The target was a bacterial PBS lyase.

Target sequence: MDIAILRGKLERWSFPLGPFLSIEDVYIEMEEETHRLGSISANQLVEALIKLETEGDPLWETLDEFIVTWYSRNYPADLTEAVLQNLRPTGPPSIVGLLGCTISSNKAVNKLKQTLDLNNANDDLLEAFVGTIGDIGSAEDLEILHSLQKRQNLAITIKESIKIAISNIYDRVGI

Starting minibinder sequence: GRPLTKWAKHLIIRMRRKARVLGVRFPAIDMDSDEDGAHERIVAILERFMENNRALRENPAYRRLFEALRRELR

A model of the two together, with the target as the first chain:
């Protein structure tokens, strides 16, 4: 996949939209692009997301929308595998969050816990991890959330996110 | 107006991701606008979105995300 062509499409799909391009047009183009790329592109899309996020390029948010809303609908298994293969100790946060929007298994949760360096995680990574555990975790994952909750100097938003994640797990398991 | 904070953008992205899991198409949100009233427009768009989609507004996890976002945007 040519990154320059992908970037041109991401710019076209980002606000503000061009004068003759409606949001409905963007969604049609995103769906068409999903089919053009096919399942084989999953790893390249994940690598592009990591690159854009790491560089601080705001186009990563448009790529995330494309992947989550359109690509993952057609190729969820390929996307999940691509994310798991590209996880790093530093995440990054965007691909950690992608696991929360797929129907992930205990394998995915265990891979996150084994791979991420939570002791040195910044707030972005902590938030993504906590959010994803809240979305797809089970009762056995409450222990790590409680452990994180005990940390000194947590930002208020992270404390809130941990409480939300715990509540989400309780609802899911019937507690 | 002021731009969205990182946490507000993160919460919006999470709401988009969870809407996808619940089978509902998320509305377009301009996350880079710094116009006056942009925060209120985002809240209004998402309130209408939830009102139109019972699966979202009745989902406690989704409501928790929205309430956290609303607090952040105030």

All structures and binding effects described here came from computation, not from measurement.

Versus the starting binder, which served as the first parent, the W7N/P60Y design was predicted to be a far weaker binder. In the parent, W7 on helix 1 lay against the target's E127 and T157, while P60 on helix 4 only grazed the target's D171. The mutant could not be placed on the target with confidence, so its contacts were unknown. Losing the broad tryptophan ring was a plausible cause, but the two mutations were not separated.

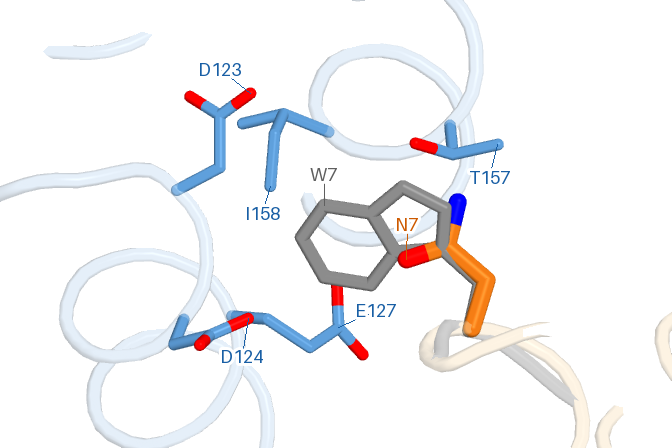
W7N laid onto the parent's pose near target D124, E127 and T157, with the old side chain in gray, the new one in orange and the target's residues in blue. Dashes in these pictures mark polar contacts in a single prediction; the text counts only contacts that most of the models share.

The I13R/A61Y design, set against the parent, was a stronger binder in the prediction. On helix 1, R13 kept the contact that isoleucine had made with target W60 and added a salt bridge to target E61. Arginine can do both because its charge sits at the end of a hydrocarbon stem. On helix 4, A61 had hardly reached target N168, whereas Y61 rested on target D135, I164 and N168 and hydrogen-bonded to D135. Elsewhere, binder H10 gained a hydrogen bond to target D124, and binder K18 lost its salt bridge to D135. Both mutations were carried forward in the new parent.

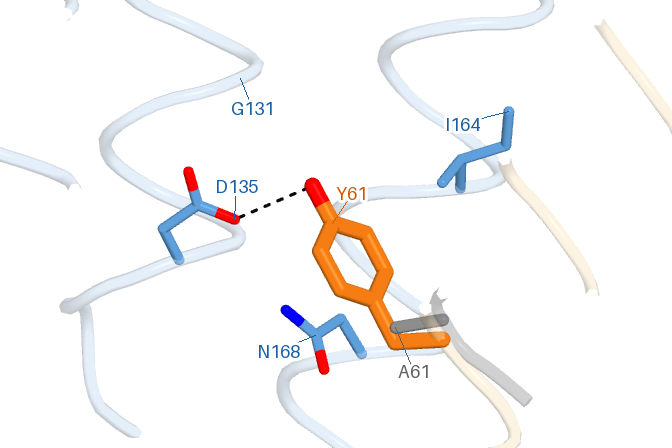
A61Y beside target G131, D135, I164 and N168.

The bottom line on R16L was much poorer predicted binding. R16, on helix 1, had formed a salt bridge with target D64 and lain along target E65 and V68. Leucine kept only the V68 contact, and the binder's R14 and A28 came away from target G131 and F15, respectively. A short, nonpolar side chain seemed a poor match for this largely acidic patch.

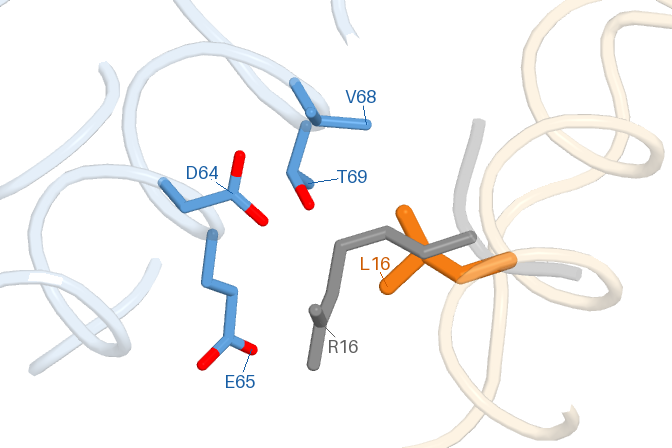
R16L among target D64, E65, V68 and T69.

The R25P form of the binder was expected to grip the target less tightly than the parent. R25, in the loop after helix 1, had leaned on target W70, and proline made no lasting contact in its place. Binder Y61 also stopped packing against target D135. The loss of a long side chain over the tryptophan ring probably mattered, although proline may also have constrained the loop.

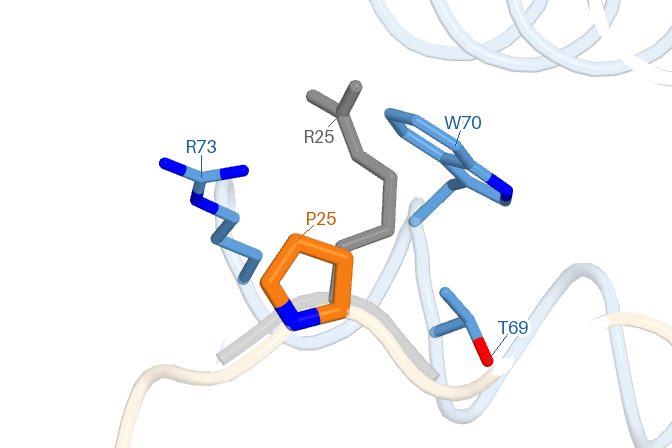
R25P near target T69, W70 and R73.

Compared with the parent, R16V/Y61H was computed to be much the weaker binder. It replaced the arginine that paired with target D64 and the tyrosine that hydrogen-bonded to target D135, and no reliable bound arrangement emerged. Given the R16L result, the mutation at position 16 was the likelier culprit, though a share for Y61H could not be excluded.

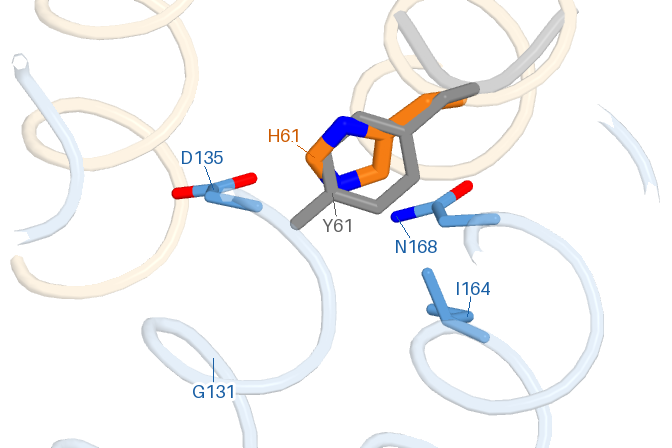
Y61H with target G131, D135, I164 and N168.

The I29N design, set against the parent, was a far weaker binder as modelled. Both isoleucine and asparagine at this loop position merely brushed target F15, so direct contacts did not explain the result. However, binder R16 lost its salt bridge to target D64, and binder A28 lost contact with F15. The hydrophobic isoleucine may have helped hold the loop in its binding shape.

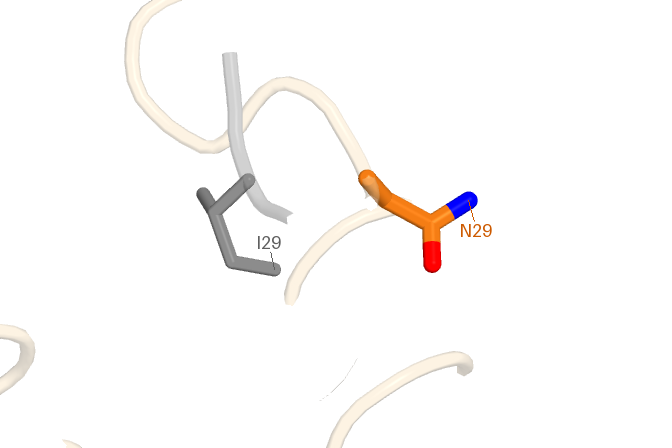
I29N, with the parent laid onto the new pose and no target residue close enough to be drawn.

For K6L/D30L, the predicted result was much poorer binding. K6, on helix 1, had made a salt bridge to target D124, and leucine found no stable partner there. In the loop, L30 sat against target F15 as aspartate had. The binder also shifted on the target, and its W7 lost contact with target S161. The missing charge pair may have loosened helix 1, but either mutation could have caused the shift.

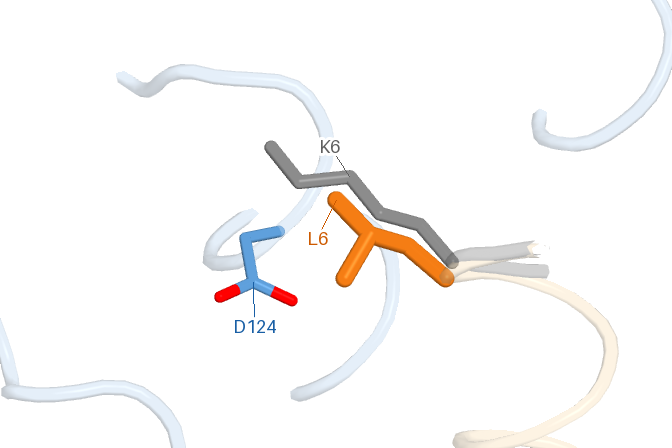
K6L opposite target D124.

The W7R/H10D form was predicted to hold the target less tightly than the parent. R7 made a salt bridge with target E127, touched target T157 and hydrogen-bonded to target S161. One helical turn along, D10 gave up the histidine's hydrogen bond to target D124 and scarcely reached E127. The new polar contacts apparently did not make up for removing two rings and placing a carboxylate near acidic target residues.

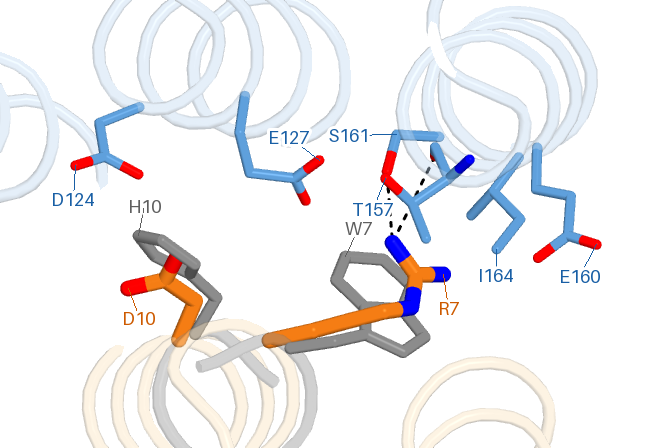
W7R/H10D facing target D124, E127, T157 and S161.

Versus the parent, D32R was predicted to be the stronger binder. D32, in the loop, had held a negative charge close to target E61. Arginine turned that repulsion into a salt bridge, and it also lay against target P58 and hydrogen-bonded to its backbone. The gain came even though binder R17 lost its salt bridge to target D64, and it probably reflected the better charge match. This design became the parent, carrying I13R/D32R/A61Y.

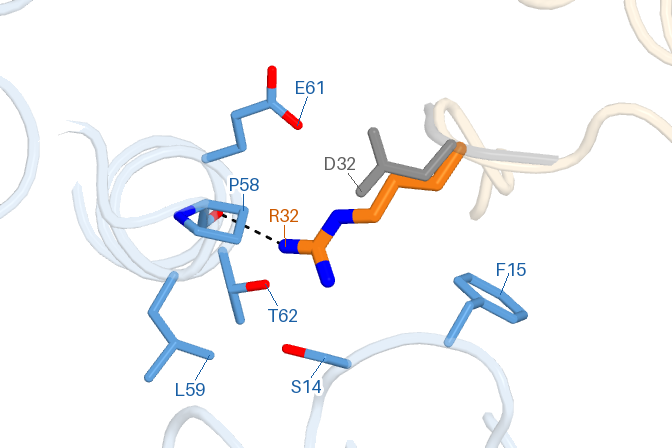
D32R near target P58, L59, E61 and T62.

The K18A/Y61A design, set against this new parent, was a roughly equivalent binder in the prediction. Neither lysine nor alanine at position 18 of helix 1 had a persistent target contact. A61 lost the tyrosine's hydrogen bond to target D135 and its contact with target I164 but still touched target N168, to which binder R64 gained a hydrogen bond. The tyrosine therefore looked dispensable, hinting that it had been the lesser part of I13R/A61Y. The parent was kept.

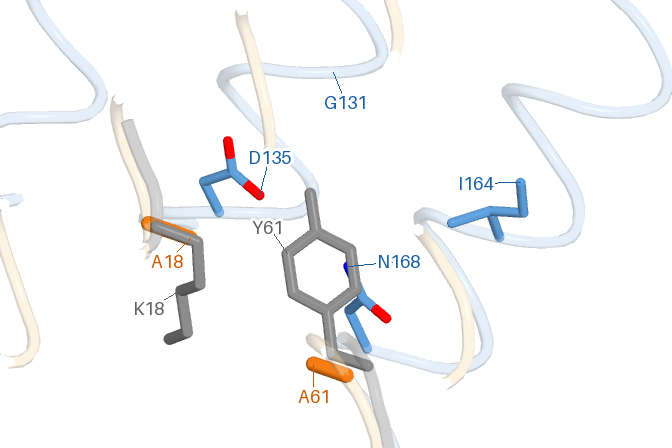
K18A/Y61A with target G131, D135, I164 and N168.

The bottom line on W7S/R20F was a large drop in predicted binding. On helix 1, S7 hydrogen-bonded to target T157 but no longer covered target E127. Farther along, F20 kept the arginine's contacts with target S72 and R73 and exchanged target V68 for C101. New salt bridges from binder R17 and R71 to target D64 and E160, respectively, did not rescue the design. Shrinking position 7 probably contributed, while the effect of R20F alone remained unknown.

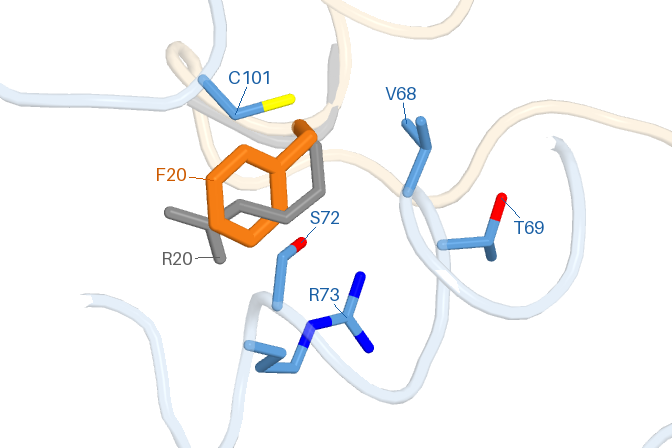
R20F among target V68, S72, R73 and C101.

The R32K/R71P form was expected to grip the target about as tightly as the parent. K32 lost the arginine's contacts with target P58 and E61 and only skimmed target S14 and F15. On helix 4, R71 had been at the edge of contact with target E160, and proline had no regular partner. This suggested that D32R had helped mainly by replacing a negative charge near E61, more than through its particular contacts. Neither mutation was carried forward.

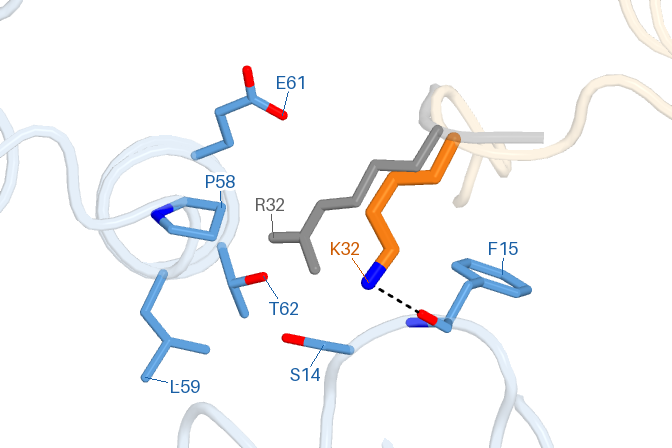
R32K near target S14, F15, P58 and E61.

Against the parent, W7L was computed to be the weaker binder. Leucine still met target T157 but lost the tryptophan's contact with target E127. This single mutation isolated position 7 and suggested that hydrophobicity alone was not enough. The wide, flat indole ring seemed best suited to lying across both target residues, in keeping with the designs that had carried asparagine, arginine or serine there.

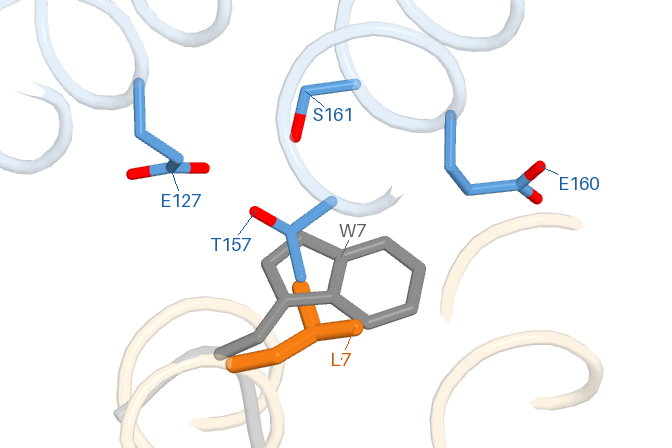
W7L beside target E127, T157, E160 and S161.

The R13V design, set against the parent, was a far weaker binder as modelled. R13 had rested on target W60 and E61 and formed a salt bridge with the latter, whereas valine kept no consistent contact. Binder H10 also lost its hydrogen bond to target D124. Valine presumably lacked both the reach and the charge for this site, which supported I13R as the useful half of the earlier pair.

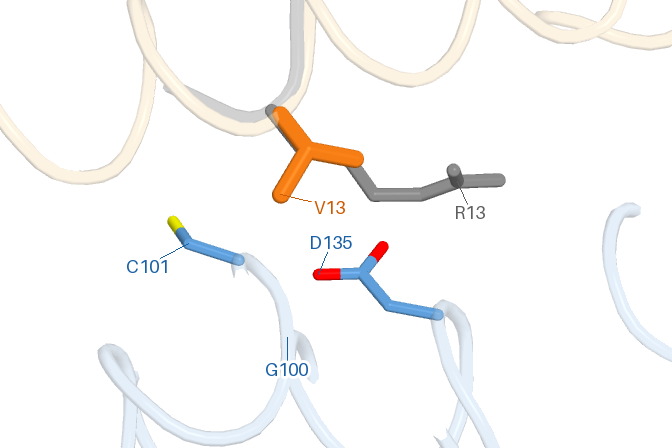
R13V, with the parent laid onto the new pose and target G100, C101 and D135 drawn.

For R14S, predicted binding was essentially unaffected. R14, on helix 1, had formed a salt bridge with target E127 and lain over target G131. Serine maintained neither contact, and the hydrogen bond from binder H10 to target D124 went too. The arginine seemed to add little overall, perhaps because a salt bridge near solvent gains little over hydration. The parent stayed unchanged.

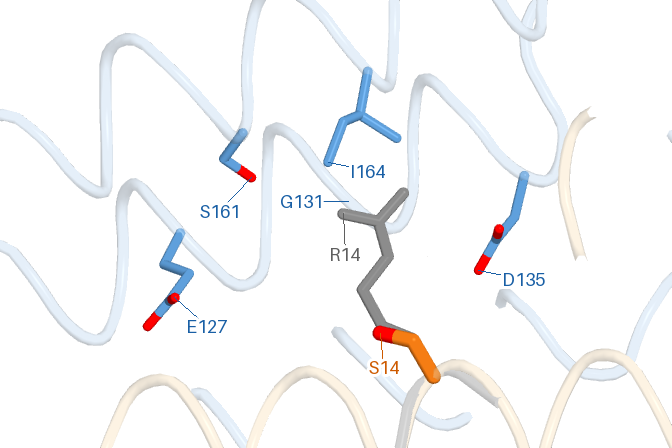
R14S opposite target E127, G131 and D135.

The R14F form was predicted to grip the target less tightly than the parent. Phenylalanine stayed on target G131 but could not pair with target E127. Since serine had lost the same salt bridge without a clear penalty, the missing charge was an unlikely explanation. More probably, a rigid, bulky ring fitted poorly into these polar surroundings.

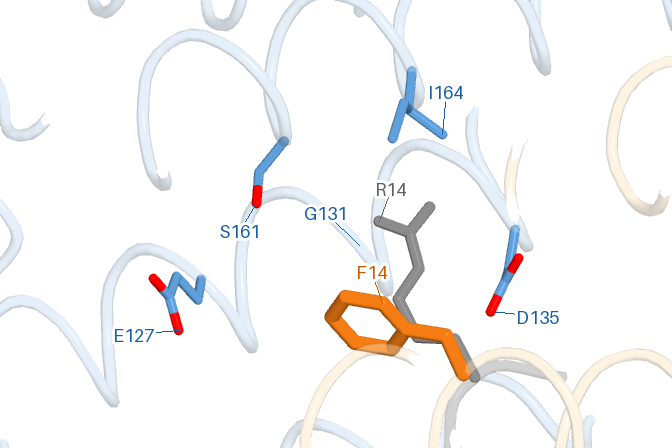
R14F with target E127, G131, D135 and I164.

Versus the parent, R16V/P60N was expected to be a far weaker binder. In this parent, R16 lay along target E65 and V68 without the D64 salt bridge, and valine made only glancing contact with target V68 and T69. Binder position 60 remained marginal to target D171. Binder H10 lost its hydrogen bond to target D124, and binder A28 left target F15. Taken with R16L, this pointed to position 16 and suggested that arginine's length mattered as well as its charge.

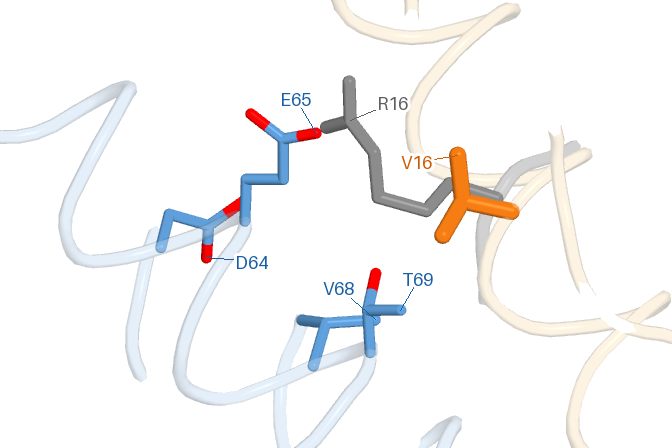
R16V among target D64, E65, V68 and T69.

The K6R/H10E design, set against the parent, was an approximately equal binder in the prediction. R6 kept the salt bridge to target D124 and added one to target E127, while binder R14 exchanged its own E127 salt bridge for a hydrogen bond to that residue's backbone. E10 lost the histidine's hydrogen bond to D124 and only grazed target E127 and A128. Either R6 offset a loss at position 10, or the histidine had mattered little. The pair was not adopted.

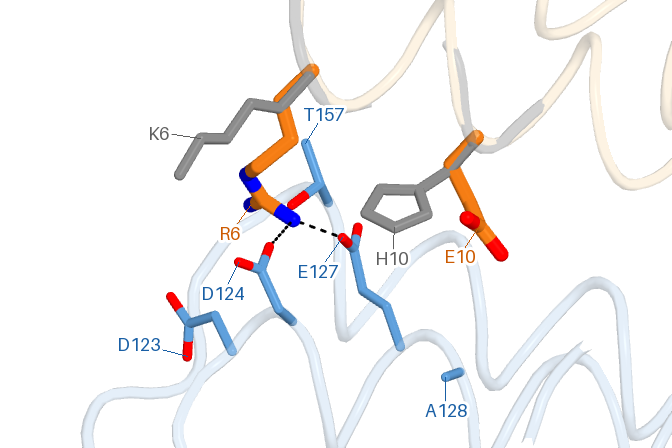
K6R/H10E facing target D124, E127 and A128.

The best design overall was I13R/D32R/A61Y, which had a confidently modelled interface and was predicted to bind far better than the starting binder.

Final sequence: GRPLTKWAKHLIRRMRRKARVLGVRFPAIDMRSDEDGAHERIVAILERFMENNRALRENPYYRRLFEALRRELR

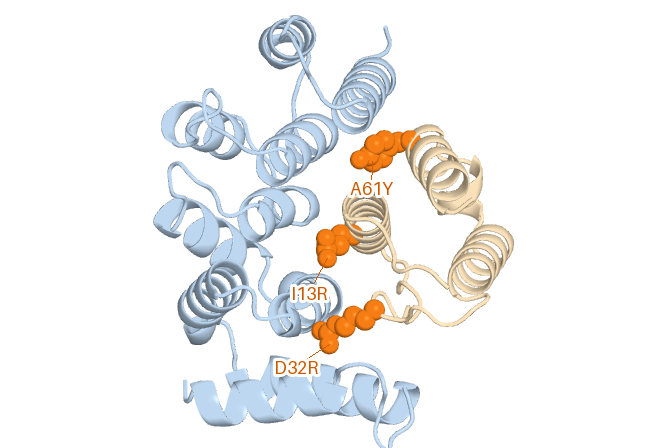
The whole final complex, with the target in pale blue, the binder in pale orange and the I13R/D32R/A61Y side chains as orange spheres.

The predictions favored a binder that met this acidic surface with long, positively charged side chains along helix 1. The clearest cases were arginine at 13, against target W60 and E61, and arginine at 16, along target E65 and V68. Position 7 did best with tryptophan across target E127 and T157. A basic residue at 6, near target D124, also appeared useful, though it was changed only in paired mutations. Binder R17, R20 and V21 covered the target patch around V68 and C101, but their individual worth was not tested.

In the binder's loop, the predictions favored arginine at 25 against target W70, isoleucine at 29, possibly as internal support, and arginine or lysine at 32 near target E61. Binder positions 10, 18, 61 and 71 tolerated change in the pairs tried, and position 14 accepted serine. The choices to avoid, on the same computed evidence, were shorter aliphatic residues at 13 or 16, replacing the tryptophan at 7, phenylalanine at 14, proline at 25, asparagine at 29 and a negative charge at 32.